# A nanobody against the iron-sulfur cluster insertion protein ErpA

Target, ErpA from Psychromonas ingrahamii: MTSEVQVEVAMPIYFSDSAANKVKGLIAEEENPNMKLRVYVTGGGCSGFSYGFTFAETANEDDTKIENAGVTLLVDPMSLQYLVGGTVDYTNGLEGSRFFVNNPNATATCGCGSSFSM

Starting nanobody: EVQLVESGGGLVKPGGSLRLSCAASGFTLRYFVMAWFRQAPGKEREFVSAIDGEGSTLYADSVKGRFTISRDNAKNSLYLQMNSLRAEDTAVYYCARDASGYLDDDEDGYAYWGQGTLVTVSS

In silico complex, binder last:
Amino acid sequence: MTSEVQVEVAMPIYFSDSAANKVKGLIAEEENPNMKLRVYVTGGGCSGFSYGFTFAETANEDDTKIENAGVTLLVDPMSLQYLVGGTVDYTNGLEGSRFFVNNPNATATCGCGSSFSM
Amino acid sequence: EVQLVESGGGLVKPGGSLRLSCAASGFTLRYFVMAWFRQAPGKEREFVSAIDGEGSTLYADSVKGRFTISRDNAKNSLYLQMNSLRAEDTAVYYCARDASGYLDDDEDGYAYWGQGTLVTVSS
Repeated sequence: MTSEVQVEVAMPIYFSDSAANKVKGLIAEEENPNMKLRVYVTGGGCSGFSYGFTFAETANEDDTKIENAGVTLLVDPMSLQYLVGGTVDYTNGLEGSRFFVNNPNATATCGCGSSFSM
Repeated sequence: EVQLVESGGGLVKPGGSLRLSCAASGFTLRYFVMAWFRQAPGKEREFVSAIDGEGSTLYADSVKGRFTISRDNAKNSLYLQMNSLRAEDTAVYYCARDASGYLDDDEDGYAYWGQGTLVTVSS
């Protein structure tokens, strides 16, 4: 038997409606329909990790792509291993508006004190 | 239309300092990865420094500790502060904006380029 079992609907990472709508607004403001949001993991100051967000116009062949509301989220393979099961979200907080990651596998590190806030 | 215009190049003595500027138009600079590259005569273009939309930076080993990349969101401009300049820093310096959204030291990761500004370090 040569058929593989595939998980057809599993998403390695989720792209919330709030984040997608924010990016859609930025695409309109920049007049750039090719803009895609990239999320990535980088070293934090206190020996932890931080999530970073940057816009791209192209995807690499090995990127994971998540679509929501006509907007694309990109994640590179190295960063994906830290992000699996999480959600890229957007918030209007007291310190301003920002993209963030809600990662249930790292819930003990979500508050800051440790390392995911830069 | 995306445009990048470098300025601030000139002649400077070894050990001196110079600040390069890159004025961006057609896009909001802080949303993208921006970089400086340089090309000495007869050489391939080489990476100098990059900064991403969150402010994280990358430097070539040859300039680390001497050069500082920064940006000014209000002026939509990128800067390179170059200190302790050496003869080998002589080159045309280019501002670039990425396409892929990475802090990348490979010029193939960058889609938009300025015309360059010449820096000459000489006695």

The site centers on ErpA's strand from Gly52 to Ala56 and the following loop, with Glu57 and Thr58. Helical Glu30 lies toward the nanobody's CDR1, while strand residues Arg38 and Tyr40 meet CDR3 and CDR2. Numbering is sequential along each chain, not an antibody scheme.

All structures and outcomes here are computed, and none has been checked by experiment. Each variant edits the best nanobody so far, the baseline, and is compared with it.

## The central strand and its flanks

The first edit is Glu54 to Gln in CDR2, where the glutamate rests against target Gly52 and Phe53. It is predicted to stabilize the complex and becomes the baseline. Glutamine keeps that packing and hydrogen-bonds to the backbone of target Phe53, probably because its amide offers a donor that a carboxylate lacks.

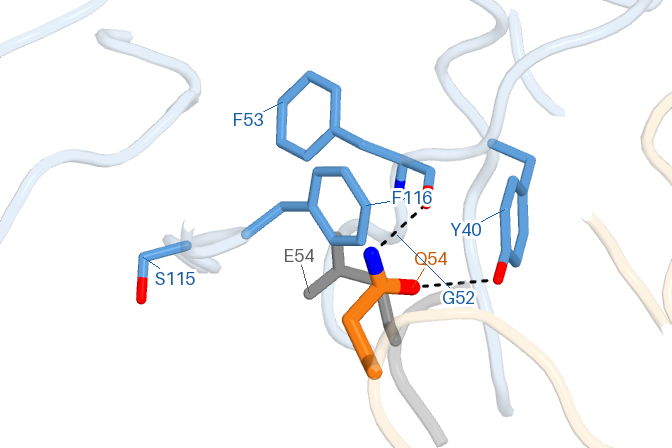
Glu54 to Gln near target Gly52 and Phe53, with the old side chain gray, the new one orange and target residues blue. Each close-up shows one of several predicted models, with close polar atoms joined by dashes; the discussion ignores those that don't recur across predictions.

Next come Phe32 to Trp, Tyr102 to Trp and Tyr112 to Phe. On the target, the phenylalanine touches Met35 and Phe55, the first tyrosine lies against Arg38 and Asp76, and the second hydrogen-bonds to Glu57. Predicted stability is about unchanged, so the baseline stays. Binder Trp32 extends to target Ala56 and Glu57, Trp102 trades target Arg38 for Tyr40, and Phe112 loses the hydrogen bond. Gains and losses may cancel.

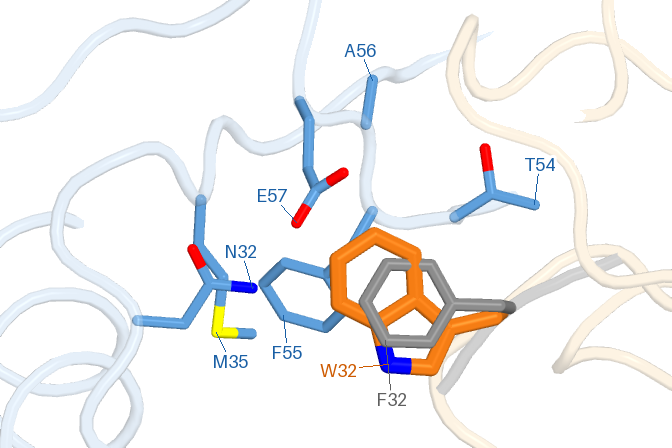
Phe32 to Trp beside target Met35, Phe55, Ala56 and Glu57.

Another variant combines Asp52 to Met, Gly101 to Val and Tyr112 to Trp. The aspartate and tyrosine hydrogen-bond to target Tyr40 and Glu57 respectively, while the glycine grazes the central strand. Together the edits are predicted to destabilize the complex severely and are dropped. No reliable pose emerges; lost hydrogen bonds and crowding are both plausible causes.

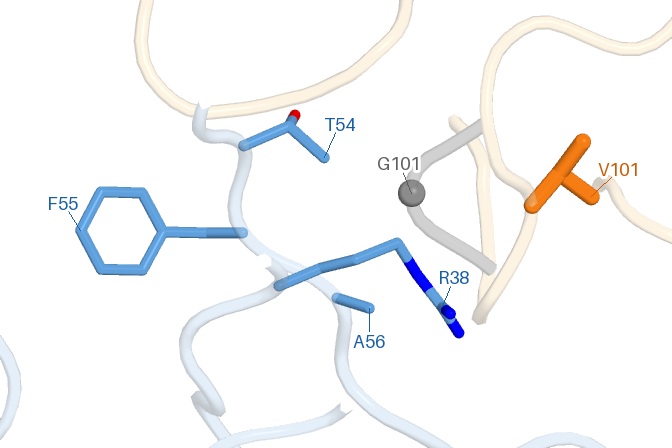
Gly101 to Val with target Arg38, Thr54, Phe55 and Ala56.

Tyr31 to Ala is paired with Arg97 to Asn. The tyrosine contacts target Leu26, Glu30, Phe55 and Met118, and the arginine forms a salt bridge with target Glu57. The prediction is a large destabilization, and the baseline stands. The nanobody cannot be placed with confidence, perhaps because packing and charge pairing are removed at once.

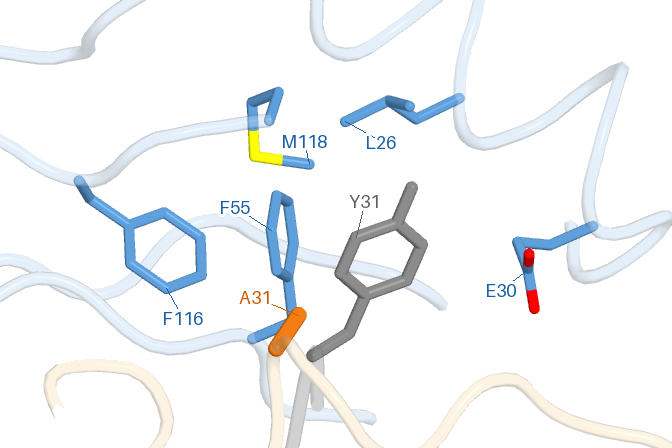
Tyr31 to Ala, laid onto the baseline pose, near target Leu26, Glu30 and Phe55.

## Backbone pairing by CDR3 and CDR1

Gly53 to Pro, Ala99 to Ser and Ser100 to Asp arrive together. The glycine only brushes target Phe116; the alanine's backbone bonds to target Glu57 and Thr58, and the serine's to target Arg38. This set is predicted to stabilize the complex and is carried forward. Those backbone bonds persist, Pro53 settles against target Thr54, and a backbone bond to that threonine now comes from binder Gly101 instead of Tyr31. Proline may also stiffen CDR2, though no edit can be credited alone.

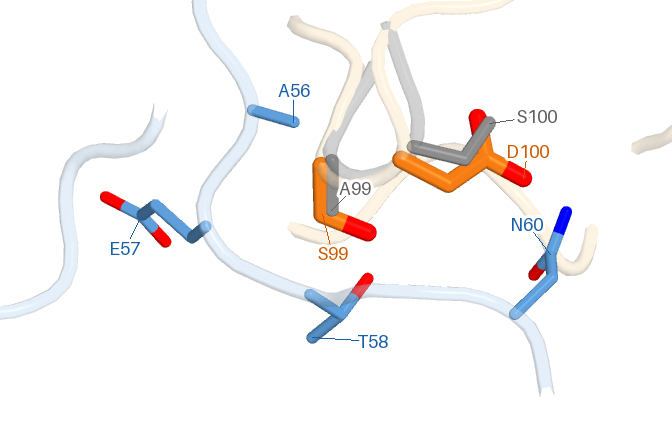
Ala99 to Ser and Ser100 to Asp beside target Glu57, Thr58 and Asn60.

The next edits are Tyr31 to Leu and Gly109 to Ser. The tyrosine lies against target Leu26, Glu30 and Phe55, while the glycine has no lasting contact. The pair is predicted to stabilize the complex, giving a new baseline. Leu31 lets go of target Leu26 but keeps the other packing and its backbone pairing with Phe55, and Ser109 stays uninvolved. Leucine seems sufficient here, but the contacts do not explain the gain.

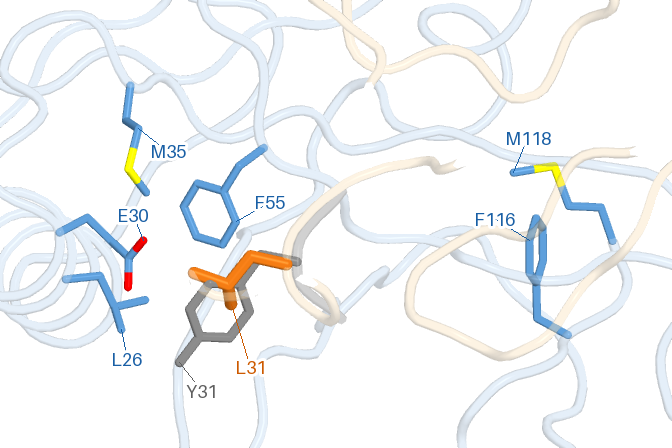
Tyr31 to Leu among target Leu26, Glu30 and Phe55.

Arg97 to Gly and Asp100 to Glu alter the salt-bridge partner of target Glu57 and a residue whose backbone bonds to target Arg38. Strong destabilization is predicted, and neither is kept. Glu100 preserves the backbone bond, whereas Gly97 has no sustained contact. The missing salt bridge is the likeliest cause, possibly compounded by a more flexible loop.

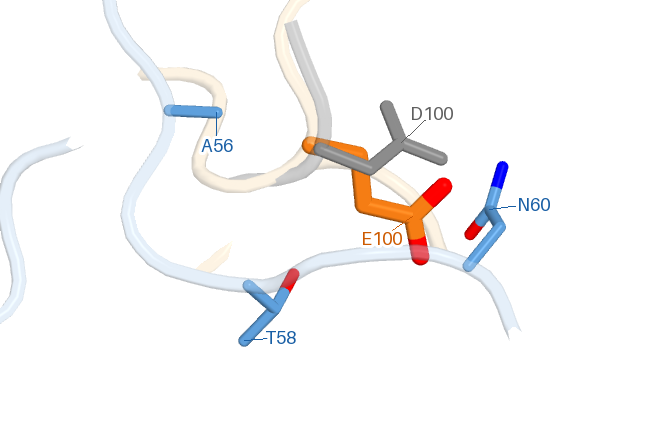
Asp100 to Glu near target Ala56, Thr58 and Asn60.

Asp98 to Ser accompanies Tyr102 to Arg. The aspartate scarcely reaches target Phe55; the tyrosine hydrogen-bonds to target Arg38, Asn60 and Asp63 and leans on Arg38 and Asp76. The variant is predicted to stabilize the complex and takes over as baseline. Arg102 retains only the packing against target Arg38, but binder Ser99 and Asp100 gain hydrogen bonds to target Thr58 and Asn60 respectively. A less negative CDR3 may also suit this acidic stretch of ErpA.

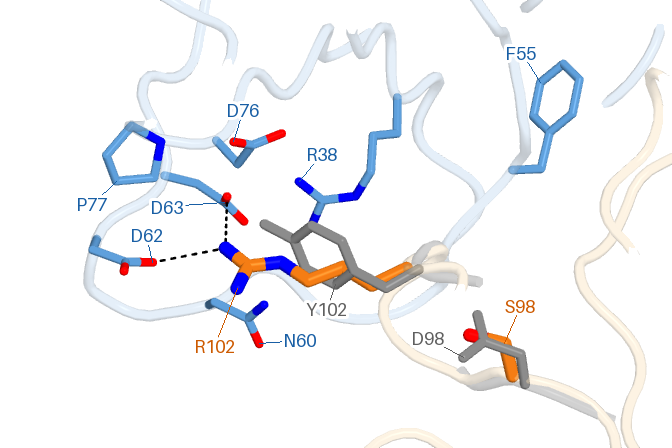
Tyr102 to Arg and Asp98 to Ser with target Arg38, Phe55, Asn60, Asp63 and Asp76.

## The loops facing target Phe53 to Ala56

Leu31 to Tyr is tried with Gln54 to Val. The leucine touches target Glu30 and Phe55, and the glutamine now hydrogen-bonds to target Tyr40 as well as the Phe53 backbone. These edits are predicted to destabilize the complex and are set aside. Tyr31 regains target Leu26, but Val54 merely skims target Phe116. Losing glutamine's reach and polar tip probably matters, although the tyrosine may contribute.

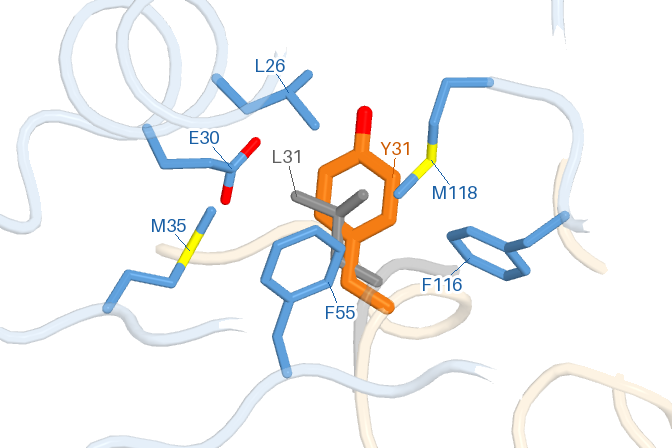
Leu31 to Tyr near target Leu26, Glu30 and Phe55.

In CDR3, Gly101 to Leu comes with Arg102 to Asp. The glycine lightly contacts target Arg38 and Thr54 through Ala56, and the arginine rests on target Arg38. The complex is predicted to be greatly destabilized, so the baseline holds. With no dependable pose, the reason is a guess: leucine may not fit, and aspartate may be repelled by nearby acidic residues.

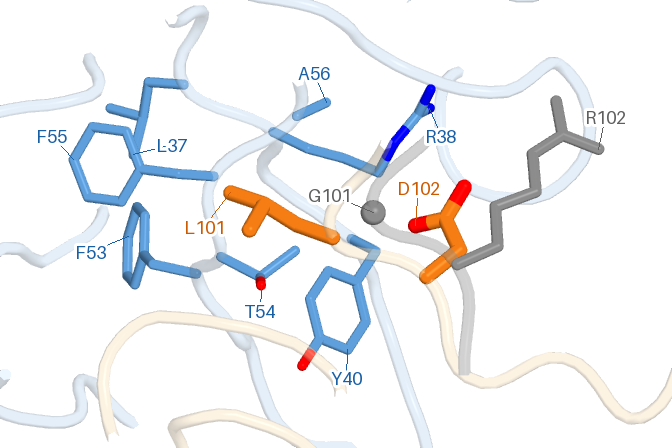
Gly101 to Leu and Arg102 to Asp, laid onto the baseline pose, by target Arg38, Tyr40 and Thr54.

Gly101 to Leu also appears with Arg97 to Glu and Tyr112 to Ala. The glycine sits by the central strand, and both the arginine and the tyrosine hold target Glu57. This combination is predicted to destabilize the complex heavily and is discarded. Again no trustworthy arrangement is found. Besides possible crowding, target Glu57 would face a like charge and lose its hydroxyl partner.

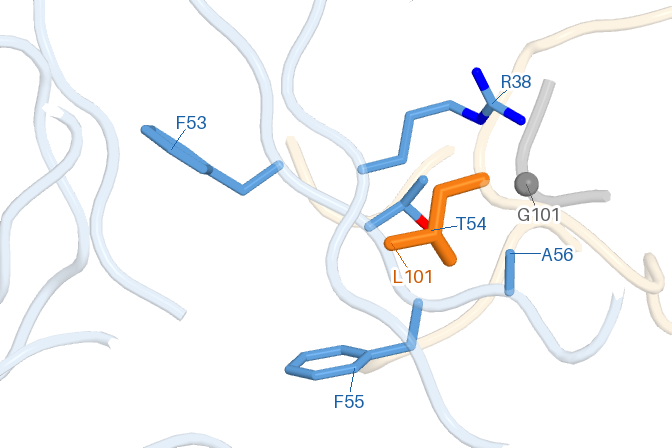
Gly101 to Leu, superposed on the baseline pose, with target Arg38 and Phe53 through Ala56.

In CDR1, Phe27 to Trp and Arg30 to Gly change a ring that just reaches target Glu30 and an arginine without a regular partner. Predicted stability hardly moves, and the baseline is retained. The new residues are equally detached, suggesting that these side chains matter little to the interface.

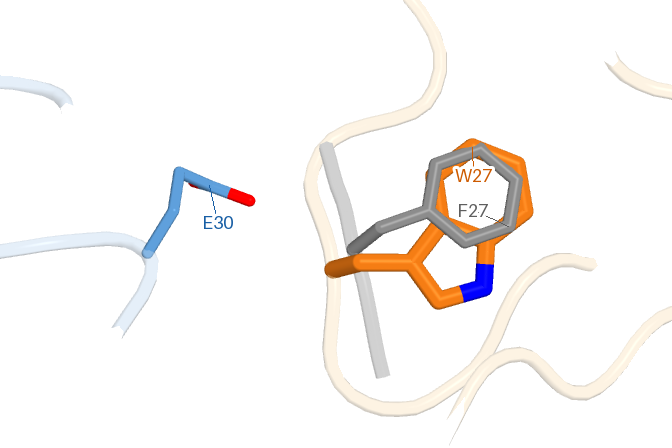
Phe27 to Trp beside target Glu30.

In CDR2, Pro53 to Tyr joins Gln54 to Trp. The proline contacts target Thr54, and the glutamine bonds to target Tyr40 and Phe53. A large predicted destabilization rules the pair out. Both rings find packing along the strand, but the glutamine's hydrogen bonds vanish, as does the side-chain bond from binder Ser99 to target Thr58. Extra bulk apparently cannot replace those polar contacts.

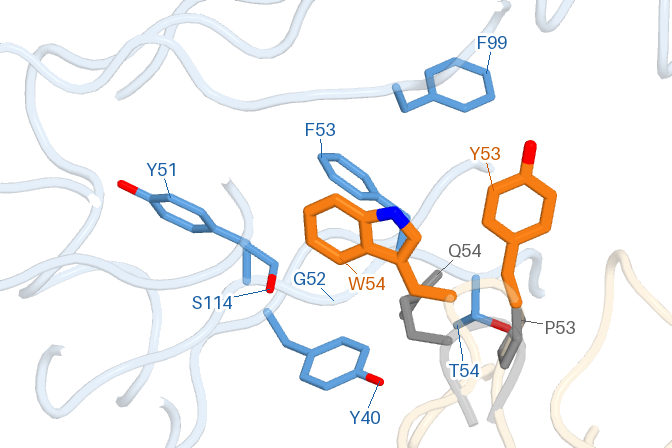
Gln54 to Trp and Pro53 to Tyr with target Tyr40, Gly52, Phe53, Thr54 and Ser114.

Phe27 to Tyr and Gly101 to Ser modify residues in light contact with target Glu30 and the central strand respectively. They are predicted to destabilize the complex sharply and are not adopted. Tyr27 remains peripheral, but the pose shifts: binder Phe32 leaves target Met35, Gln54 leaves target Gly52, and Ser99 loses backbone pairing with target Thr58. Position 101 is the likelier cause, perhaps lacking room even for serine or needing a backbone conformation that favors glycine.

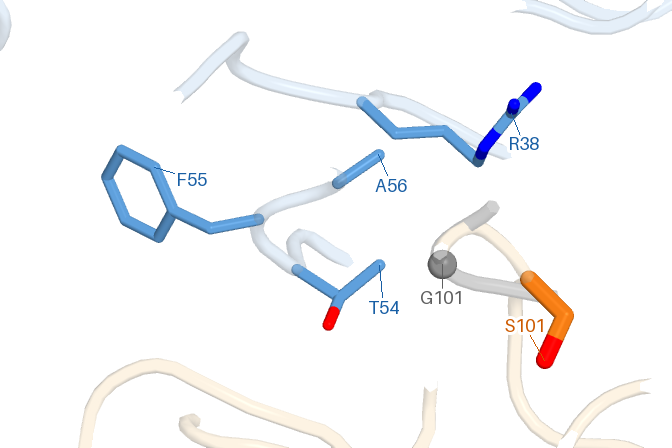
Gly101 to Ser near target Arg38, Thr54, Phe55 and Ala56.

Val33 to Leu and Asp52 to Gly replace residues that respectively pack against target Thr54 and hydrogen-bond to target Tyr40. The predicted effect is roughly neutral, leaving the baseline in place. Leu33 keeps a backbone bond to the threonine without the packing, and the Tyr40 bond disappears. New contact between binder Pro53 and target Phe53 may compensate.

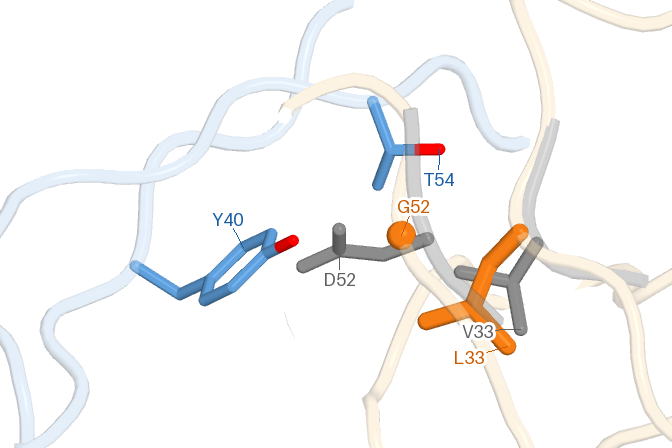
Val33 to Leu and Asp52 to Gly beside target Tyr40 and Thr54.

## The whole interface

The best design overall: EVQLVESGGGLVKPGGSLRLSCAASGFTLRLFVMAWFRQAPGKEREFVSAIDPQGSTLYADSVKGRFTISRDNAKNSLYLQMNSLRAEDTAVYYCARSSDGRLDDDEDSYAYWGQGTLVTVSS

It carries Tyr31 to Leu, Gly53 to Pro, Glu54 to Gln, Asp98 to Ser, Ala99 to Ser, Ser100 to Asp, Tyr102 to Arg and Gly109 to Ser. Together they are predicted to stabilize the complex greatly relative to the start, with a confidently modelled interface.

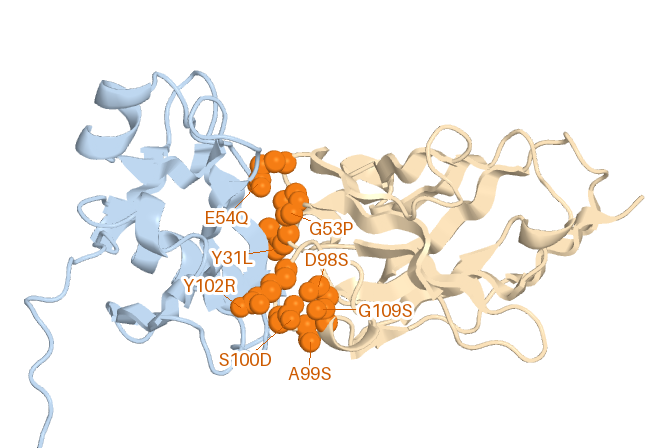
The final complex, with ErpA pale blue, the nanobody pale orange and side chains that differ from the start as orange spheres.

The predictions favor a binder that pairs its backbone with target Phe55, Glu57 and Thr58, here through positions 31 and 99. Around that pairing, they favor hydrophobic side chains at binder 31 and 32 against target Phe55, glutamine at 54 to bond with the strand, and Arg97 with Tyr112 to meet target Glu57. Only the glutamine's benefit is isolated by a single edit. Binder Pro53 and a polar CDR3 with Ser98, Ser99, Asp100 and Arg102 are supported in combination, while positions 27, 30, 33 and 52 appear more tolerant.

The predictions argue against replacing binder Arg97 or Gly101, since every variant that does so is predicted to be far less stable, though always alongside other edits. They also disfavor placing large aromatics at both binder 53 and 54.